Designing a minibinder for endonuclease YncB

This site on endonuclease YncB, a thermonuclease family protein from Hyphomicrobiales, poses a mixed chemical problem. It consists mostly of loops, where acidic side chains and arginines lie among tyrosines and glycines. A binder has to accommodate both charges, cover aromatic surfaces and find partners for exposed backbone groups. All structures and binding outcomes here are computed, and experiments might show something different.

The target sequence is: MRLPRLLLIIPLLFALPSGEMSAQAADTNWPICGRGKRITCIVDGDTFWMDRVKYRLQGVNAPEAGDGARCAKERNMADAATVRLQELMQRPGLTFQRRGNDRYGRVLVTVRTADGEDVAALMVKSGHGRTYYGGYHDPMEWCRY

The starting binder, 63 residues long, is: GYYDPPYDPNATAAEIMAFFRGQFEYMRRFGLTLEQAARYERRHAPPEERPYLEAVIAEFRRR

A model of the two together, with the target as the first chain:
Amino acid sequence: MRLPRLLLIIPLLFALPSGEMSAQAADTNWPICGRGKRITCIVDGDTFWMDRVKYRLQGVNAPEAGDGARCAKERNMADAATVRLQELMQRPGLTFQRRGNDRYGRVLVTVRTADGEDVAALMVKSGHGRTYYGGYHDPMEWCRY
Amino acid sequence: GYYDPPYDPNATAAEIMAFFRGQFEYMRRFGLTLEQAARYERRHAPPEERPYLEAVIAEFRRR
Repeated sequence: MRLPRLLLIIPLLFALPSGEMSAQAADTNWPICGRGKRITCIVDGDTFWMDRVKYRLQGVNAPEAGDGARCAKERNMADAATVRLQELMQRPGLTFQRRGNDRYGRVLVTVRTADGEDVAALMVKSGHGRTYYGGYHDPMEWCRY
Repeated sequence: GYYDPPYDPNATAAEIMAFFRGQFEYMRRFGLTLEQAARYERRHAPPEERPYLEAVIAEFRRR
């Protein structure tokens, strides 16, 4: 007879909900996306999955990870940005506000910390992205500077 | 510059292909190769748009 696995359950605390907030006690862990089915994971510094829905963090453009990187510098910066977003998303008490959809069908979202800080703004402040709201930008910006 | 306008659920095949042509023309002005631009769009394009994207890539290869 096999004993059941001991599951570590992290309590999930929410600030007052605004609109389309969701609660998932088992999903407070934000792994970096691997191969296979994507449920809740970090893709890169401005893109993540939550409950099988792909989100785009509104207000920031981060370096492209993986095969999207246009140079070694961009790849390294993207790895750092991915880890930084992971750290922010694992904080308790996040709120989510949908802002529409982008051209690629991702849900545009504003994410705020429990004390009201905009996660996209925190990414920019820490040097892991640049302010961006969907206009044109230099596709080589992470390789030139 | 990547350009990321709002999603249009009513876009026609012609409009989808025009979007991808515009992306490749824009990225070309910044010195990206067709392969670099195609890799970006393949990563981001919705699965249902993939045939239109591949048609545009083939079009640019013949130029």

Each design mutates the current lead, meaning the best binder so far, and is compared with it.

What happens when the binder's loop residue Pro6 is mutated to Glu? The design comes out behind in the prediction. Pro6 only grazes the target's Asn101, Asp102 and Arg103, and the mutant cannot be placed reliably. With so little contact at stake, proline's restraint on the backbone may be what matters.

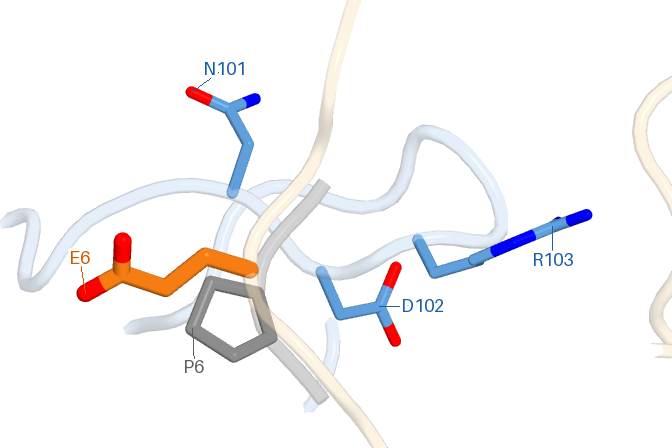
Pro6 to Glu near the target's Asn101, Asp102 and Arg103, with the old side chain gray, the new one orange and target residues blue. Throughout, dashed lines are the polar contacts of just the one model drawn; the text goes by what most predictions agree on, which may be fewer bonds.

How does Arg43 to Pro fare in the binder's second helix? It falls behind in the prediction. Arg43 forms a salt bridge with the target's Glu64 and rests against Gly68. The mutant's placement is uncertain, but proline cannot supply that charge and tends to disrupt helices.

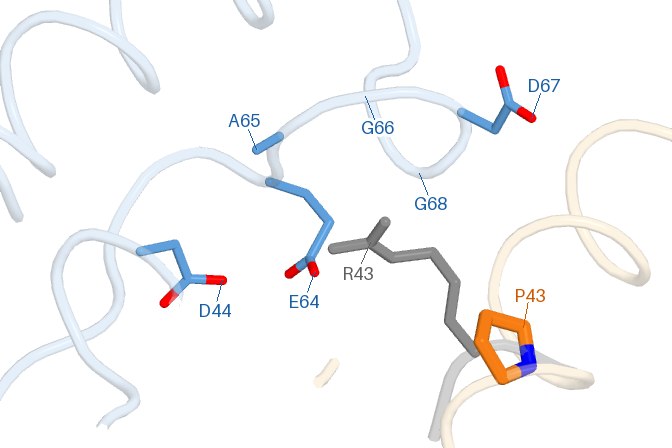
Arg43 to Pro, with the target's Asp44 and Glu64 through Gly68.

What about Arg43 to His? This also comes out behind, with no dependable bound structure. Histidine is easier on a helix, but it is short and mostly neutral. Both replacements suggest that reaching the target's Glu64 with a positive charge is useful.

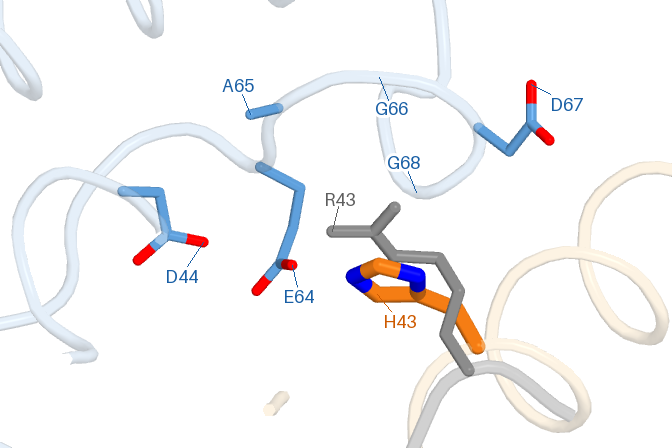
Arg43 to His beside the target's loop from Glu64 to Gly68.

What does Gly1 to His do at the binder's amino terminus? The prediction puts it behind. Gly1 merely brushes the target's His137, and the mutant has no clear binding arrangement, so the contacts leave this result unexplained.

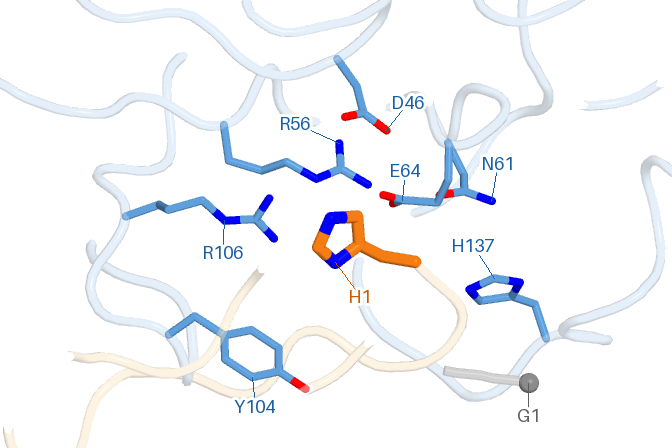
Gly1 to His, overlaid on the earlier pose, with target residues including Asp46, Arg56, Asn61 and His137.

Where does Phe30 to Asn, in the first helix, leave the design? It trails the current lead in the prediction. Phe30 lies against the target's Asp138 and Pro139. The new contacts are uncertain, but a small polar amide is probably a poor substitute for a broad ring against proline.

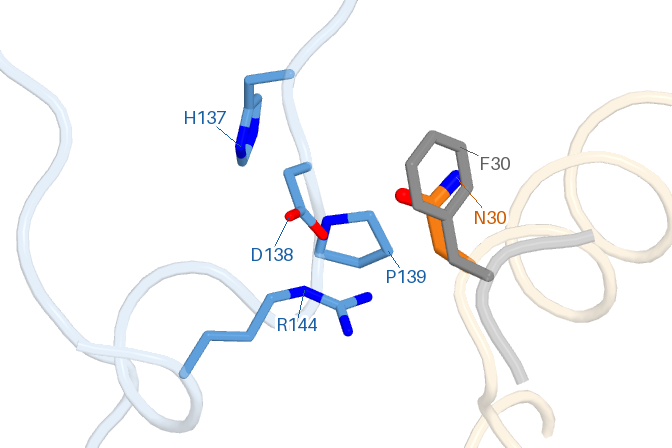
Phe30 to Asn, overlaid on the earlier pose, near the target's His137, Asp138, Pro139 and Arg144.

How does Tyr2 to Leu affect the binder's opening loop? The design comes out behind. Tyr2 hydrogen-bonds to the target's Arg70, leans on Arg70, His137 and Pro139, and pairs its backbone with that of His137. Leucine yields no trustworthy placement, perhaps because it lacks tyrosine's reach and hydroxyl.

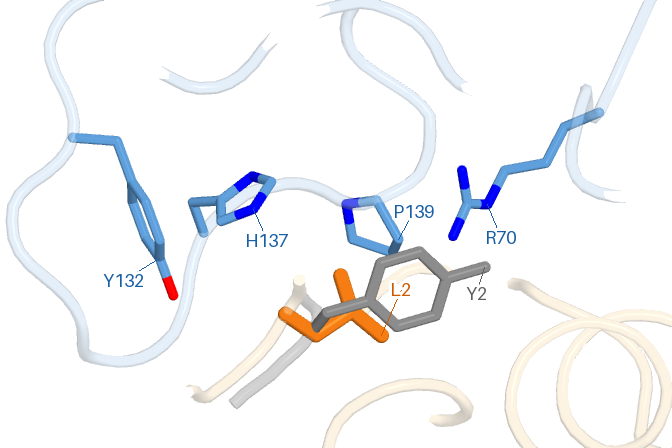
Tyr2 to Leu with the target's Arg70, Tyr132, His137 and Pro139.

What follows from combining Tyr2 to His, Tyr7 to Phe and Gln36 to Val? Together they land behind in the prediction, without a settled position on the target. Histidine shortens the side chain facing the target's Arg70, which the binder's Gln36 also skims from the second helix. The binder's loop residue Tyr7 rests on the target's Asn101 and Arg103 and shares a backbone hydrogen bond with Asn101. No single mutation can be blamed.

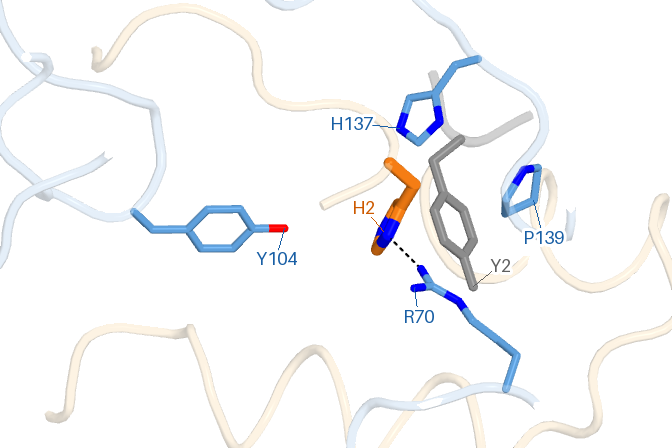
Tyr2 to His with the target's Arg70, Tyr104, His137 and Pro139.

How do Tyr3 to Ile, Glu41 to Lys and Glu49 to Gly fare together? This design comes out behind. Tyr3 lies against the target's Gly135 and Tyr136. From the second and third helices, Glu41 hydrogen-bonds to the target's Tyr104 and Glu49 forms a salt bridge with its Arg103. The mutant's contacts are unresolved, and losing the ring or either acid could be responsible.

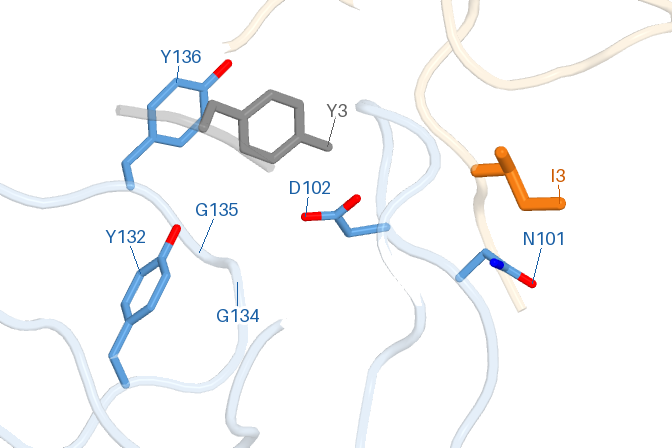
Tyr3 to Ile, overlaid on the earlier pose, with target residues including Tyr132, Gly135 and Tyr136.

What is the effect of Pro5 to Trp? It finishes behind in the prediction. Pro5, in the opening loop, sits against the target's Arg103 and pairs with its backbone. No reliable complex emerges with tryptophan, whose bulk and freer backbone may disturb that fit.

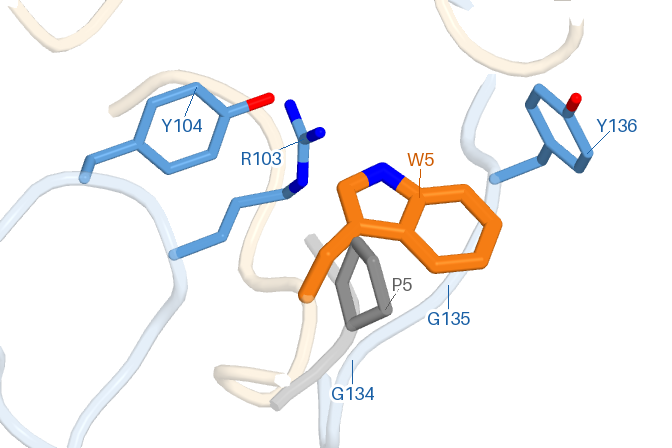
Pro5 to Trp near the target's Arg103, Tyr104 and Gly134 through Tyr136.

How does Pro6 to Arg compare? It comes out behind, so the starting binder remains the current lead. Proline's light contact with the target's Asn101 through Arg103 gives way to an uncertain placement. Since both charges lose here, loop shape is a likelier explanation than electrostatics.

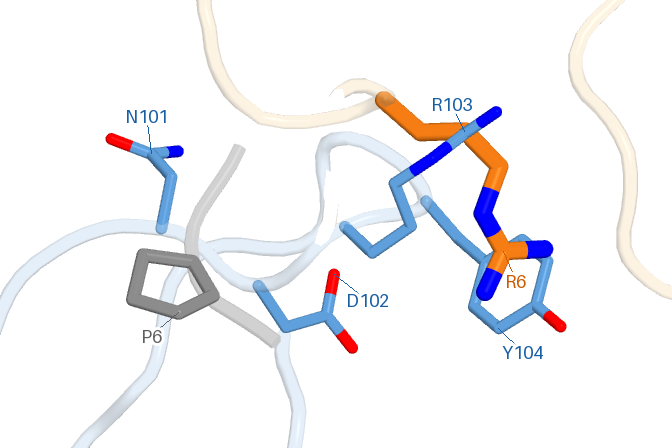
Pro6 to Arg, overlaid on the earlier pose, beside the target's Asn101 through Tyr104.

What happens with Asp4 to Phe, Asp8 to Asn and Pro46 to Met, all in loops? The design comes out ahead in the prediction, and all three mutations carry forward. Asp4 has a salt bridge with the target's Arg106, hydrogen bonds to the backbones of Arg103 and Gly134, and contact with Tyr104, but it also presses against the like-charged Asp102. Phe4 only brushes the target's Asp102 and Gly135. Met46 keeps proline's contact with the target's Tyr104 and adds Gly105, while position 8 makes no lasting contact in either form.

Relief of charge repulsion or methionine's longer reach could explain the gain, though neither is tested alone. It comes even as the binder's Tyr2 loses its backbone bond to the target's His137 and its contact with Pro139, and the binder's Tyr3 leaves the target's Gly135.

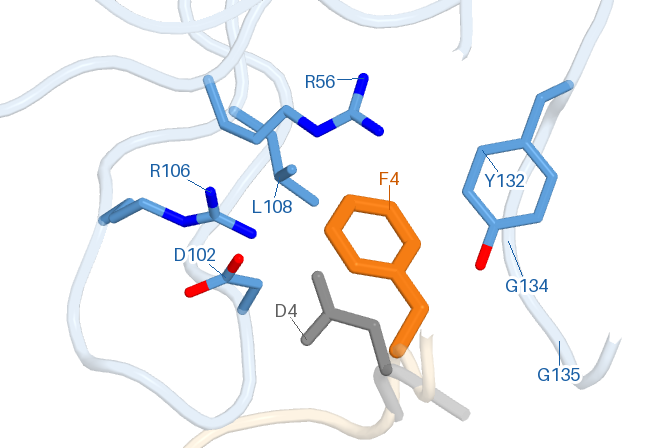
Asp4 to Phe among target residues including Asp102, Arg106, Gly134 and Gly135.

What do Leu34 to Val and Ala37 to Ser do in the second helix? They move the design ahead in the prediction, and both are kept. Neither position steadily touches the target before or after, so contacts do not explain the gain.

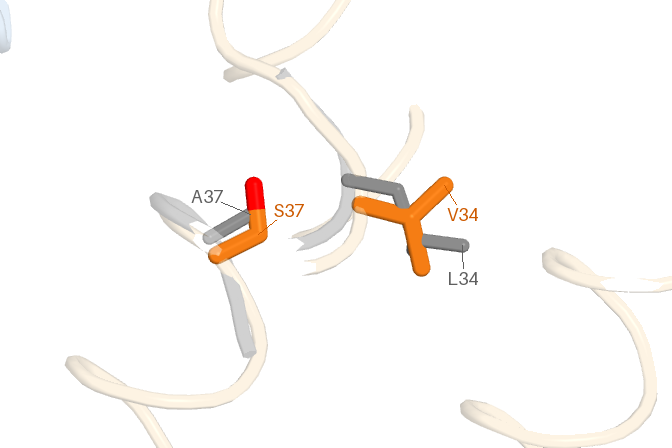
Leu34 to Val and Ala37 to Ser, with no target residue close enough to draw.

How does Phe20 to Tyr fare in the first helix? It comes out ahead and becomes the current lead. Phe20 has no persistent target contact, whereas tyrosine just reaches the target's Arg103 and Tyr104. Its hydroxyl may suit this polar edge, although no hydrogen bond appears.

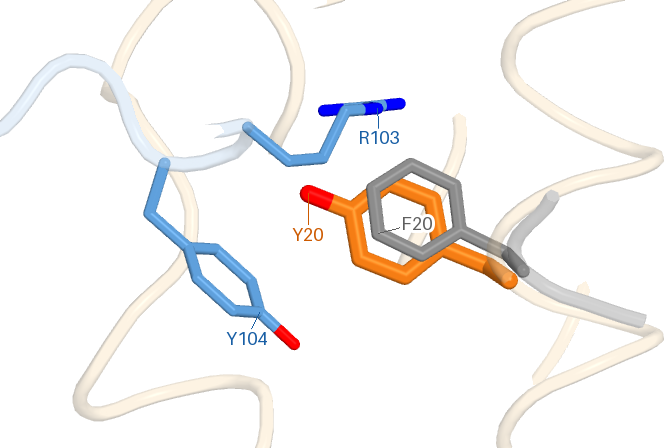
Phe20 to Tyr beside the target's Arg103 and Tyr104.

What comes of Tyr2 to Trp, Tyr3 to Arg and Glu41 to His? The prediction places this design far behind. In the current lead, Tyr2 touches the target's His137 and bonds through its backbone to Arg106. Tyr3 now nestles among the target's Arg56, Gln58, Asp102, Leu108 and Tyr132 through Gly134, with hydrogen bonds to Tyr132 and Gly135. Arginine there might be repelled by the target's Arg56, and replacing Glu41 risks the bond to its Tyr104. The mutant cannot be positioned with confidence, and these causes cannot be separated.

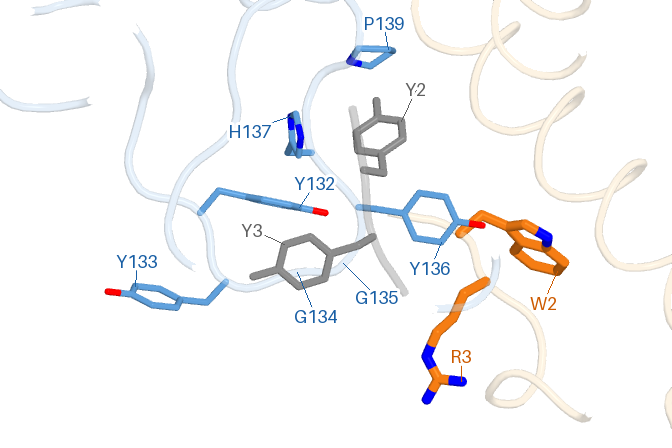
Tyr3 to Arg and Tyr2 to Trp, overlaid on the earlier pose, with the target's Tyr132 through His137 and Pro139.

Where do Phe4 to Tyr and Tyr20 to Leu take the design? It comes out far behind. Phe4 by now rests on the target's Gly135 and Tyr136; tyrosine keeps both, adding Tyr104 and a backbone bond with Arg103. The binder's Tyr3 also gains a bond to the target's Gly134. However, Leu20 loses its light target contact, the binder's Phe19 and Gln23 lose their interactions with the target's Tyr104, and Leu32 parts from the target's Arg70. These losses may outweigh the gains, with either mutation possibly responsible.

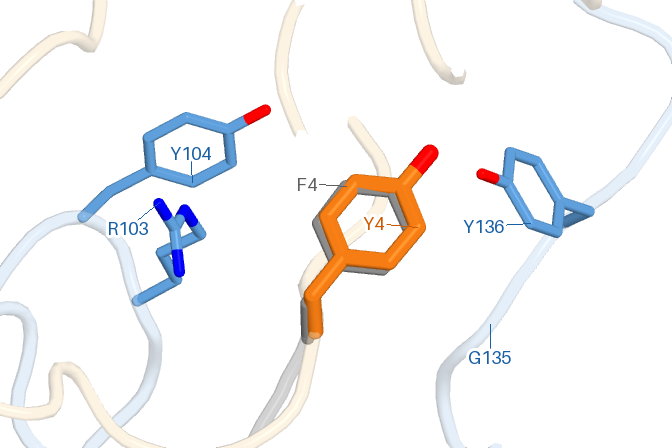
Phe4 to Tyr with the target's Arg103, Tyr104, Gly135 and Tyr136.

What does Gln23 to Met do in the first helix? It comes out ahead in the prediction and is retained. Glutamine hydrogen-bonds to the target's Tyr104 and Tyr136, while methionine lies against Tyr136. The binder's Tyr3 gains a bond to the target's Gly134 backbone, and Glu41 settles against the target's Tyr104. A flexible nonpolar chain may suit this aromatic patch better than an amide, which must give up water to make its bonds.

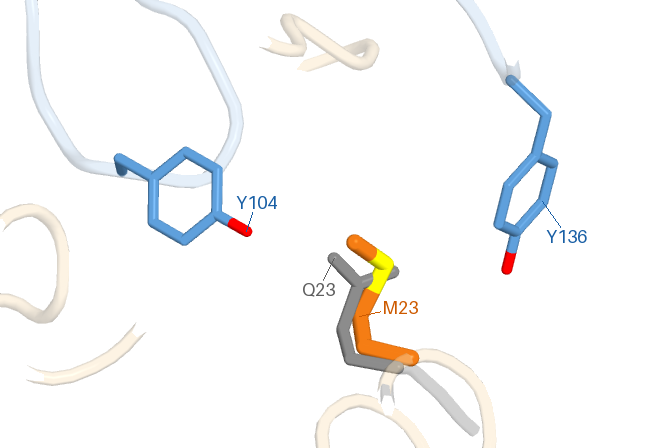
Gln23 to Met beside the target's Tyr104 and Tyr136.

How do Tyr26 to Phe and Glu41 to Pro fare, in the first and second helices? The pair falls far behind in the prediction. Phe26 still contacts the target's Tyr136 and His137 but loses tyrosine's hydrogen bond to the His137 backbone. Pro41 only grazes the target's Tyr104 and may distort the helix. The binder's Gly1 loses bonds to the target's Arg56, Asn61 and Glu64 while gaining one to Tyr132. New contacts from Tyr3 and Pro5 to the target's Arg103 apparently do not compensate, and neither mutation's share is known.

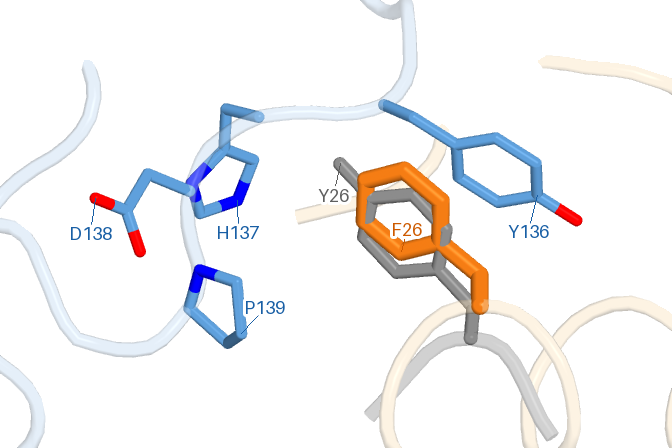
Tyr26 to Phe with the target's Tyr136 through Pro139.

The best design overall carries Asp4 to Phe, Asp8 to Asn, Phe20 to Tyr, Gln23 to Met, Leu34 to Val, Ala37 to Ser and Pro46 to Met. It comes out far ahead of the start in the prediction, with a confidently modelled interface.

Its sequence is: GYYFPPYNPNATAAEIMAFYRGMFEYMRRFGLTVEQSARYERRHAMPEERPYLEAVIAEFRRR

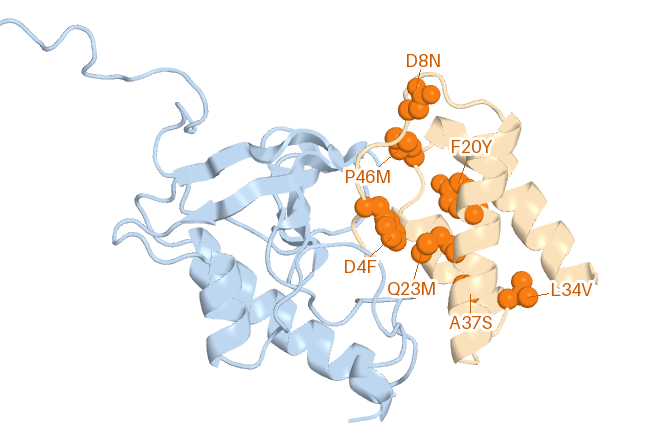
The whole final complex, with the target pale blue, the binder pale orange and side chains that differ from the start as orange spheres.

Against this target, the predictions favor a binder with a closely fitted opening loop. Gly1 bonds through its backbone to the target's Asp46, Arg56, Asn61 and Glu64, while aromatic Tyr2, Tyr3 and Phe4 engage the target's stretch from Tyr132 to His137. Aromatic or nonpolar side chains cover the neighboring surfaces: Phe19 and Met46 on the target's Tyr104, Met23 and Tyr26 on its Tyr136, and Phe30 and Leu32 on its Pro139. Met23 and Tyr20 are the gains supported by single mutations.

The favored designs also keep well-placed charges, with Arg43 facing the target's Glu64, Glu49 facing its Arg103 and Glu41 bonding to its Tyr104, although the glutamates are only mutated alongside other residues. The predictions argue against replacing the binder's Pro5 or Pro6, enlarging Gly1, shrinking Tyr2 or Phe30, or putting proline into the second helix.